# Nanobody substitutions against a bacterial carrier domain-containing protein

The target is a carrier domain-containing protein from bacteria.

Target sequence: MIKDIVFEAVKSVNKELKNKDLEVVSEETILFERLDSMAILDLILEIEGSIQVEYGRYIQVADDTMMDAIKTPFKTVGTLVEFIEGKV

Starting nanobody, numbered sequentially along the chain: EVQLVESGGGLVQAGGSLRLSCAASGSLSSVSLSRWYRQAPGKQRELVASIISSGRTNYVDSVKGRFTISRDNAENTLYLQMNSLKPEDTAVYYCWDLDMEGSWQFYWGQGTQVTVSS

This is the structural model for those sequences.
Amino acid sequence: MIKDIVFEAVKSVNKELKNKDLEVVSEETILFERLDSMAILDLILEIEGSIQVEYGRYIQVADDTMMDAIKTPFKTVGTLVEFIEGKV
Amino acid sequence: EVQLVESGGGLVQAGGSLRLSCAASGSLSSVSLSRWYRQAPGKQRELVASIISSGRTNYVDSVKGRFTISRDNAENTLYLQMNSLKPEDTAVYYCWDLDMEGSWQFYWGQGTQVTVSS
Repeated sequence: MIKDIVFEAVKSVNKELKNKDLEVVSEETILFERLDSMAILDLILEIEGSIQVEYGRYIQVADDTMMDAIKTPFKTVGTLVEFIEGKV
Repeated sequence: EVQLVESGGGLVQAGGSLRLSCAASGSLSSVSLSRWYRQAPGKQRELVASIISSGRTNYVDSVKGRFTISRDNAENTLYLQMNSLKPEDTAVYYCWDLDMEGSWQFYWGQGTQVTVSS
């Protein structure tokens, strides 16, 4: 559920990036080193929008808990999924 | 160090409009996420709208179609246009900005009161 949302959001952001390393997405997929800060912002908004559609309420991915932790949760797809599941 | 100062709040009748401004004392980052929050008396602060520096926006359902968030990079100012106001929109409105290029720091404004009477 959250995993599928994150997978599709990465694929959606990659449509404009066209990064070959992001074409096949798994939990081991590296994000932080492959996405610049703007792509990370796009990813955050894509995920937050998809959660609203699926869960019927707005759950913030980007909030005050994301200090230096933004880099840690965005290390891989798997770490991002775990971070978001802790908020749902 | 950035300071955010809201303005444009006030008393307005239901159905009316207000435009809130959030002026930054320094430059807003070219890579940032900006938001408006609101807090009604005795309630928790809640998200209203978000905008990233590329112009992409998200809104909570209760304000969708009535409120518009925007950002003027030349003036370093975030806006919230509020139309078709309802008494349940009464709250203190806060702006918030996350700078994701330099310090990876977030900043809050002091708040501006919006009161919607019937």

Every structure and change in binding we discuss is a computational prediction, not an experimental observation.

## Y59I

We begin with Y59I in CDR2, which ranks about the same as the starting design. Tyrosine only grazes the target's Q52, as does isoleucine, so the ring seems to contribute little. The starting design remains our parent, the best design so far, from which the next variant is made.

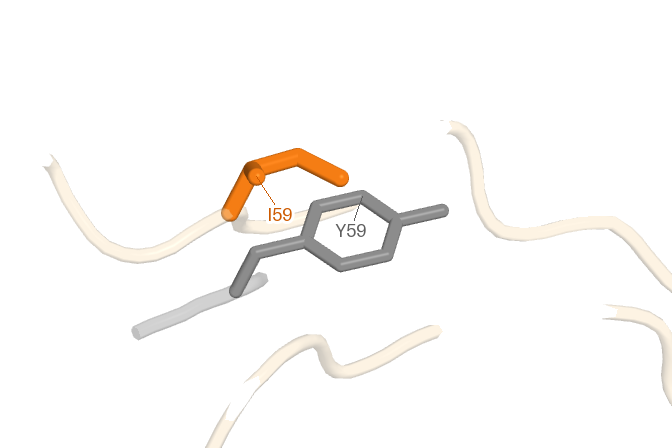
Y59I, with no target residue near enough to draw; close-ups show the old side chain in gray, the new in orange and target residues in blue. Here and below, any dashes link polar atoms that lie close in one sampled model; some don't hold up in repeat predictions, and the text doesn't count them.

## I52K

With I52K, also in CDR2, the nanobody is expected to be a far weaker binder. The parent's isoleucine rests against the target's L41, D42 and L45, while the variant has no reliable pose. Lysine might seem a good partner for the aspartate, but putting a charge against the leucines probably costs more than that pairing could repay. We keep isoleucine.

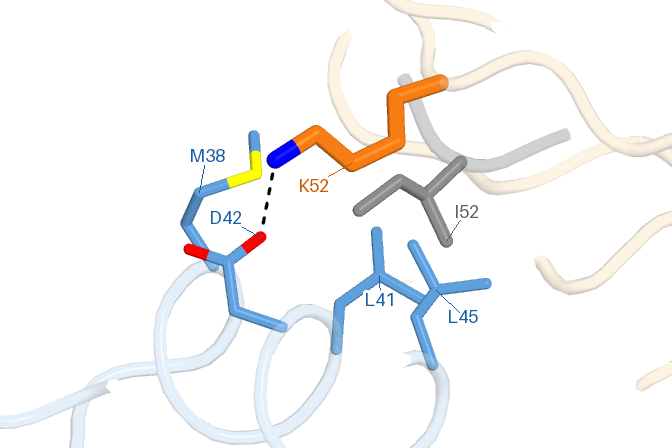
I52K beside the target's M38, L41, D42 and L45.

## R56Y

Further along CDR2, R56Y ranks worse. Arginine hydrogen-bonds to the backbone of the target's D42, lies along L45 and E46, and forms a salt bridge with E46. The tyrosine variant cannot be placed with confidence, but a neutral ring cannot replace that charge pairing, which plausibly explains the loss. Arginine stays.

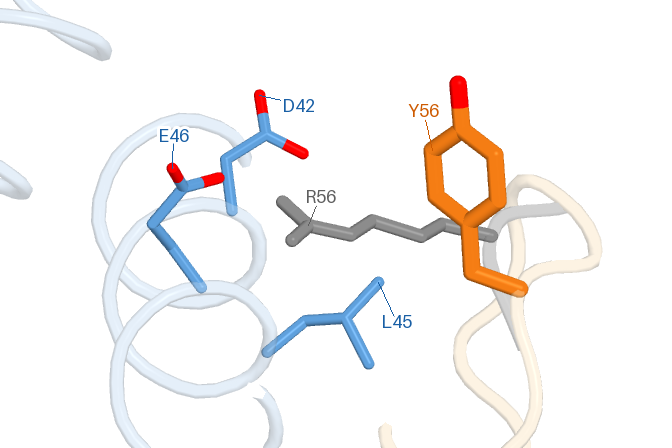
R56Y with the target's D42, L45 and E46.

## F106M

In CDR3, F106M leaves the ranking essentially unchanged. Methionine sits against the target's D64 just as phenylalanine does, suggesting that this contact needs no aromatic ring. We stay with the parent.

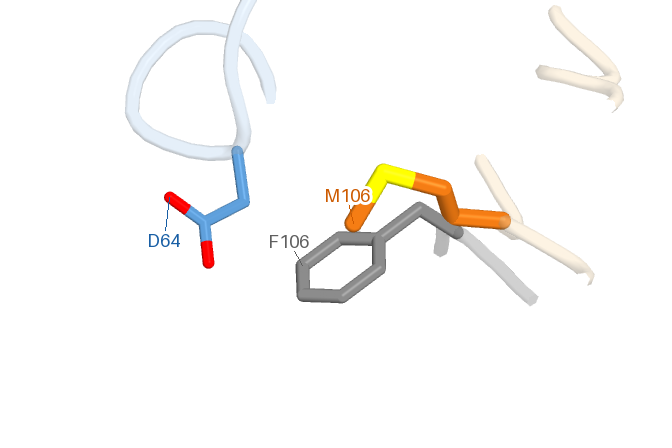
F106M next to the target's D64.

## I52E+L98G+F106M

The combination I52E+L98G+F106M ranks far worse and is set aside, with no dependable pose to inspect. F106M is neutral alone, so suspicion falls on its companions. Glutamate brings a negative charge to where isoleucine meets the target's leucines and acidic D42. The binder's L98 has no steady target contact, but glycine there could loosen CDR3. We cannot separate these effects.

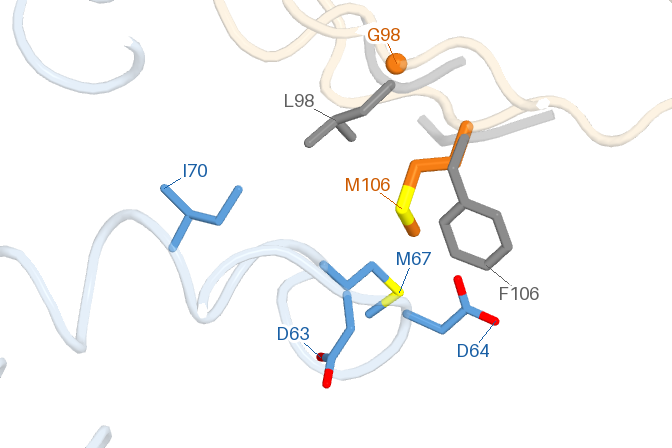
F106M and L98G, with the variant laid onto the parent's pose, near the target's D63, D64, M67 and I70.

## L33I+I52N+F106Y

L33I+I52N+F106Y is expected to be a weaker binder, so the parent stands. In the parent, L33 of CDR1 brushes the target's L41, L45 and A62, and F106 meets the target's D64. The variant's pose is uncertain. Polar asparagine may be a poor match for the leucines that the binder's I52 covers, though any of these substitutions could contribute.

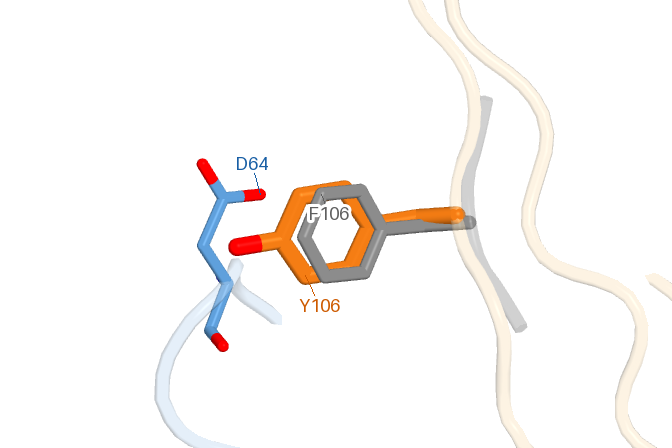
F106Y by the target's D64, with the variant laid onto the parent's pose.

## S32R

S32R in CDR1 ranks level with the parent. Serine and arginine alike only skim the target's L41. Elsewhere, hydrogen bonds appear from the binder's S50 to the target's Y58 and from the binder's Y59 backbone to the target's Q52. They bring no evident advantage, and this variant is not adopted.

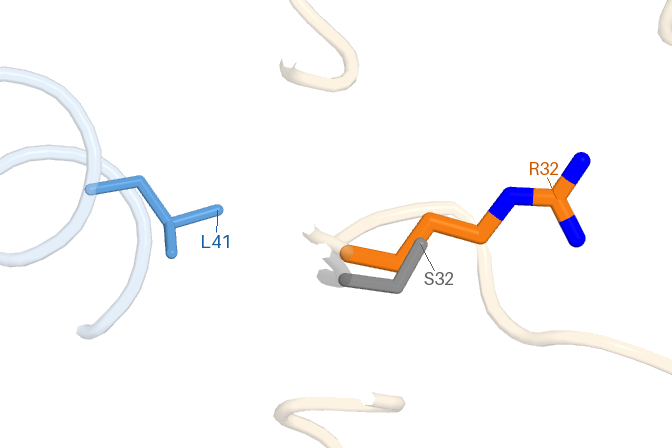
S32R near the target's L41.

## L33F+R35Q+S54A

Next, L33F+R35Q+S54A ranks worse. The parent's R35 forms a salt bridge with the target's E48 and hydrogen-bonds to its Q60 and A62 backbone. Glutamine lacks the charge for that bridge. Meanwhile, the binder's lightly engaged L33 becomes bulkier, and its S54, against the target's M38, loses a hydroxyl. Without a trustworthy pose, the missing arginine is only a likely cause. We keep the parent.

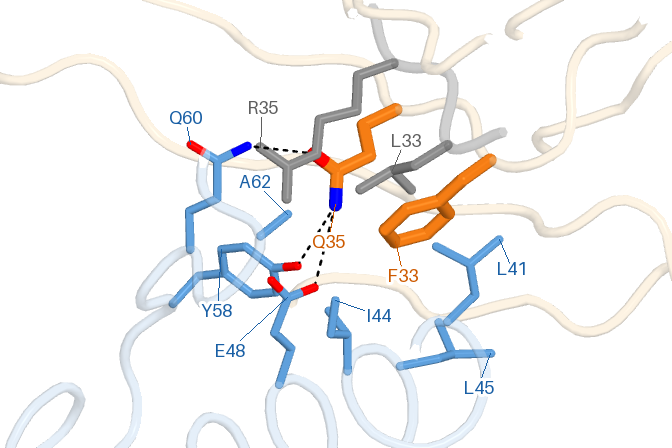
R35Q and L33F among the target's L41, I44, L45, E48, Y58, Q60 and A62.

## N58L

The CDR2 variant N58L is expected to be a stronger binder. Asparagine hydrogen-bonds to the backbone of the target's L45; leucine gives that up and lies against L45, E48 and G49. Glycine leaves the helix surface open, which probably suits a nonpolar side chain of this size.

Other binder residues gain hydrogen bonds too: R35 to the target's Y58, and the Y59 and D61 backbones to the target's Q52. This variant becomes the parent.

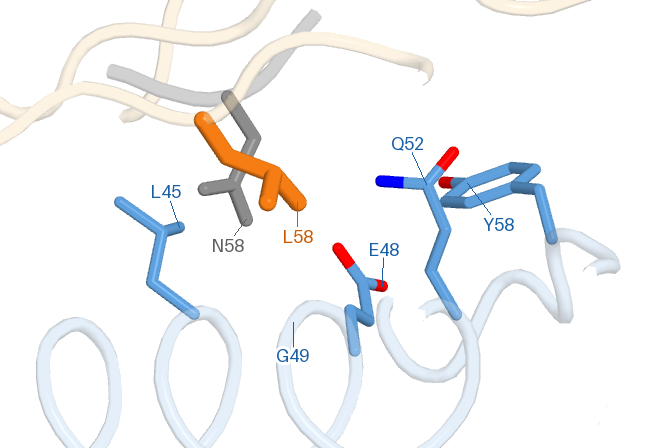
N58L with the target's L45, E48, G49, Q52 and Y58.

## W104Q

W104Q in CDR3 ranks better and is carried forward. Both side chains contact the target's M67, so the local contact does not explain the gain. Elsewhere, the binder's L33 settles against the target's L41, and the binder's E101 takes over from its M100 backbone in hydrogen bonding to the target's S37. The smaller residue may let the loops seat differently.

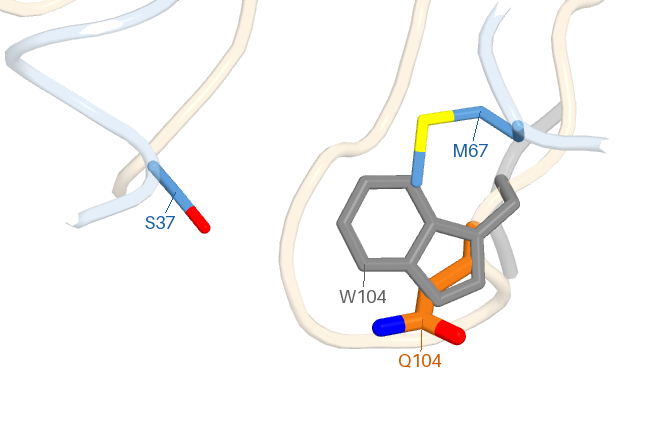
W104Q with the target's S37 and M67.

## S30I

With S30I in CDR1, we expect a weaker binder. Serine just reaches the target's M38, whereas isoleucine finds no consistent partner. The binder's neighboring V31 loses its hold on the target's S37 and M38, and the binder's R56 loses a salt bridge that the parent makes with the target's D42. The added bulk seems to disturb the loop, so we retain serine.

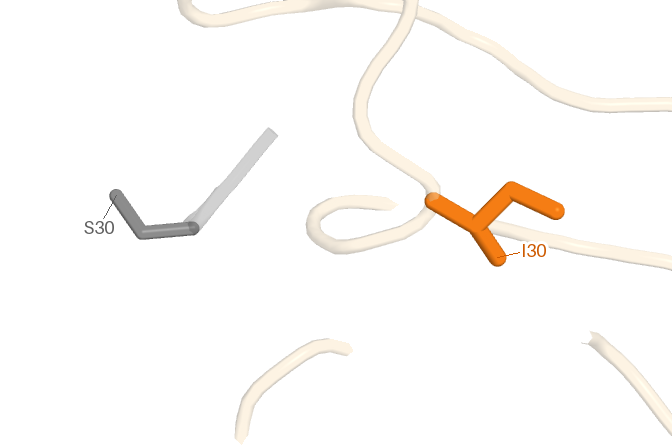
S30I, with the parent laid onto the new pose and no target residue close enough to draw.

## Y59F

Y59F ranks about even with the parent and is not kept. This binder position hydrogen-bonds to the target's Q52 through its backbone, and phenylalanine preserves that bond. The tyrosine hydroxyl appears dispensable.

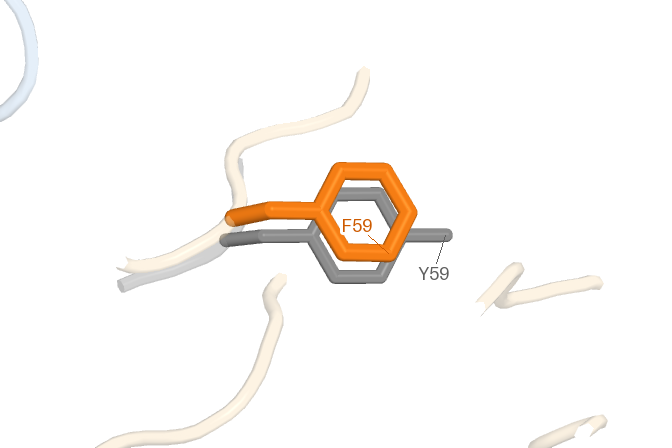
Y59F, with no target residue within drawing range.

## S30A+L58F+Y59L

Together, S30A+L58F+Y59L rank worse, leaving the parent in place. Binder position 30 still grazes the target's M38, and position 59 keeps its backbone bond to the target's Q52. Phenylalanine, however, meets the target's E48, G49 and Q52, where leucine covers L45 and E48. The binder's D61 gains a hydrogen bond to the target's Q52, while its E101 loses the bond to the target's S37. Leaving the target's L45 may be the cost, though no variant isolates it.

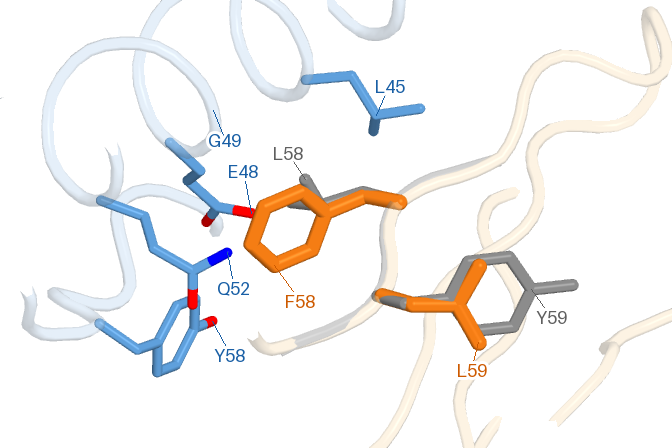
L58F and Y59L with the target's L45, E48, G49, Q52 and Y58.

## R56N+L58Y+L98M

R56N+L58Y+L98M is expected to be a much weaker binder and is dropped. Asparagine hydrogen-bonds to the target's D42 but lacks arginine's salt bridges to D42 and E46 and its packing along the helix. Tyrosine meets the target's G49 instead of L45 and E48, and the binder's Y59 and D61 lose their backbone bonds to the target's Q52. Methionine adds the target's M67 to an existing M66 contact, but any benefit there seems outweighed by the CDR2 losses.

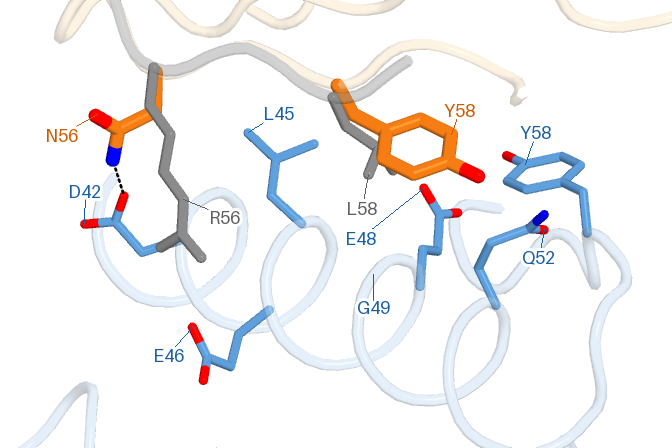
L58Y and R56N with the target's D42, L45, E46, E48, G49, Q52 and Y58.

## S32R+S54N+L98F

S32R+S54N+L98F ranks better and becomes the parent. Asparagine keeps serine's contact with the target's M38 and adds a hydrogen bond to D42, while the binder's I52 and S53 also close onto that methionine. Phenylalanine spans the target's D64 and M66, where leucine meets only M66. Arginine, like serine, hardly reaches the target's L41. Since S32R alone is neutral on an earlier parent, the longer polar side chain and the broader ring are the likelier contributors, but neither can be credited individually.

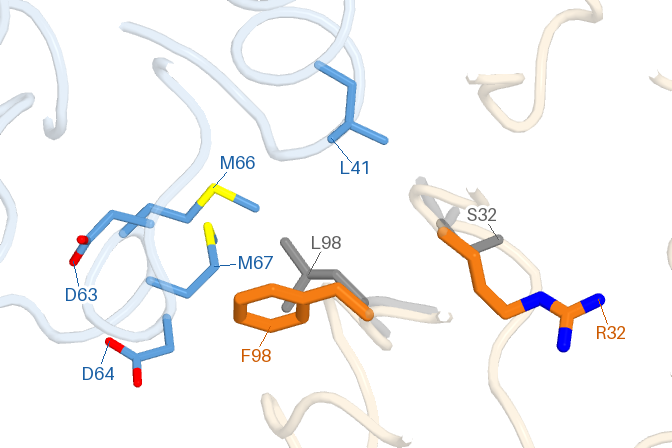
L98F and S32R with the target's L41, D63, D64, M66 and M67.

## R35T+L58I+Y59F

R35T+L58I+Y59F ranks far worse, so we keep the parent. Threonine loses arginine's salt bridge to the target's E48 and hydrogen bonds to Y58 and Q60, and merely brushes L45. Isoleucine only skims the target's L45 and E46, and phenylalanine lets go of the target's Q52.

The whole pose shifts. The binder's framework Y37 gains contacts with the target's E48 and Y58, and its L47 backbone bonds to the target's Q52, but its V31 and L33 lose their packing. Y59F alone is neutral, which points toward the lost arginine, isoleucine's different branching, or both.

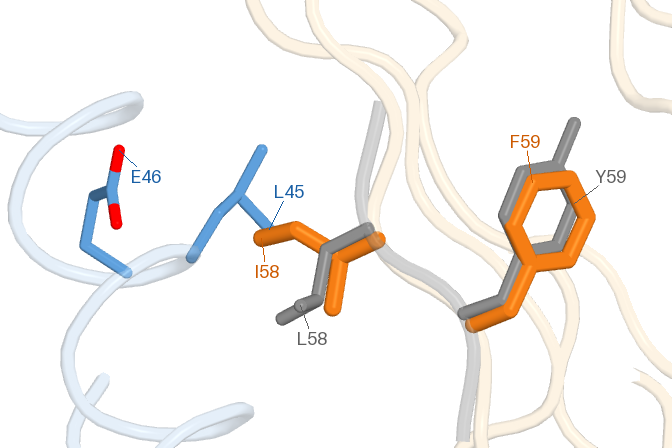
L58I and Y59F near the target's L45 and E46, with the parent laid onto the new pose.

## F106A

With F106A, the nanobody is expected to be a stronger binder, and we keep the substitution. Alanine nearly gives up phenylalanine's contact with the target's D64, while the binder's F98 now reaches the target's M67. A large nonpolar group probably gains little against an aspartate, consistent with the neutral F106M result, and trimming it may give the binder's F98 room to settle.

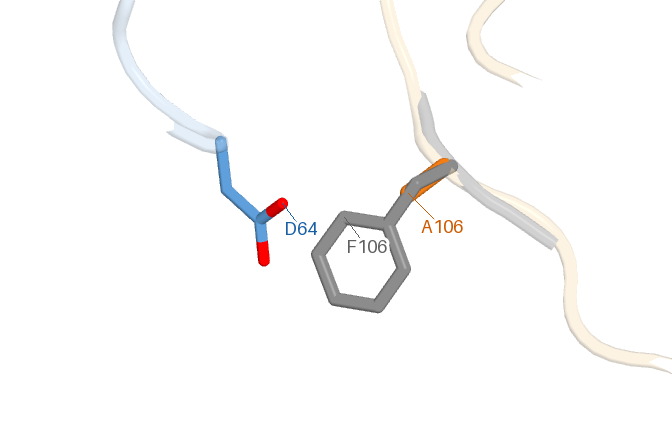
F106A next to the target's D64.

## S32R+S54N+N58L+L98F+W104Q+F106A

The best design overall carries S32R+S54N+N58L+L98F+W104Q+F106A. It ranks far better than the starting nanobody, and its interface is predicted with confidence.

Final sequence: EVQLVESGGGLVQAGGSLRLSCAASGSLSSVRLSRWYRQAPGKQRELVASIISNGRTLYVDSVKGRFTISRDNAENTLYLQMNSLKPEDTAVYYCWDFDMEGSQQAYWGQGTQVTVSS

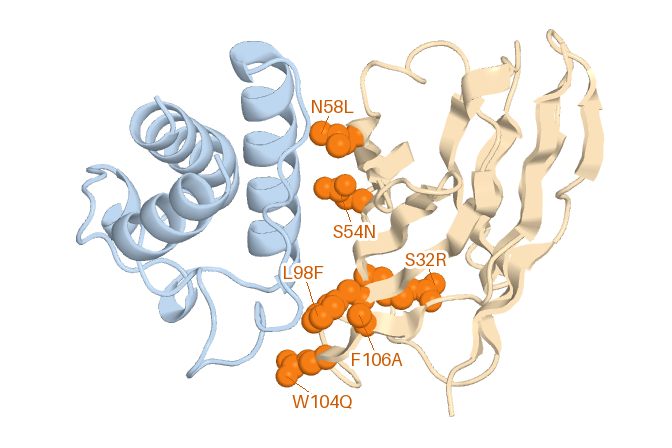
The final complex, with the target pale blue, the binder pale orange and side chains that differ from the start as orange spheres.

## What this target wants from a binder

The predictions favor nonpolar cover for the target's helical M38, L41 and L45, with positive charges meeting the acids alongside. On the binder, that means isoleucine at 52 and leucine at 58, supported by V31 and L33. It also means arginine at 35 for the target's E48, and at 56 for its D42 and E46. The binder's polar N54 fits between the target's M38 and D42.

In CDR3, the favored design sets hydrophobic F98 and M100 against the target's M66 and M67, while the binder's E101 hydrogen-bonds to the target's S37. Glutamine at binder position 104 and alanine at 106 are preferred over the original aromatics. The binder's framework Y37, L47 and V60 meet the target's Y58 and Q60 loop. Binder position 59 bonds through its backbone and tolerates isoleucine or phenylalanine.

On the binder, the predictions argue against lysine at 52, isoleucine at 30 and giving up R56. With less certainty, because the evidence comes from combined substitutions, they also disfavor acidic or polar residues at 52, replacing R35, and aromatic or beta-branched residues at 58.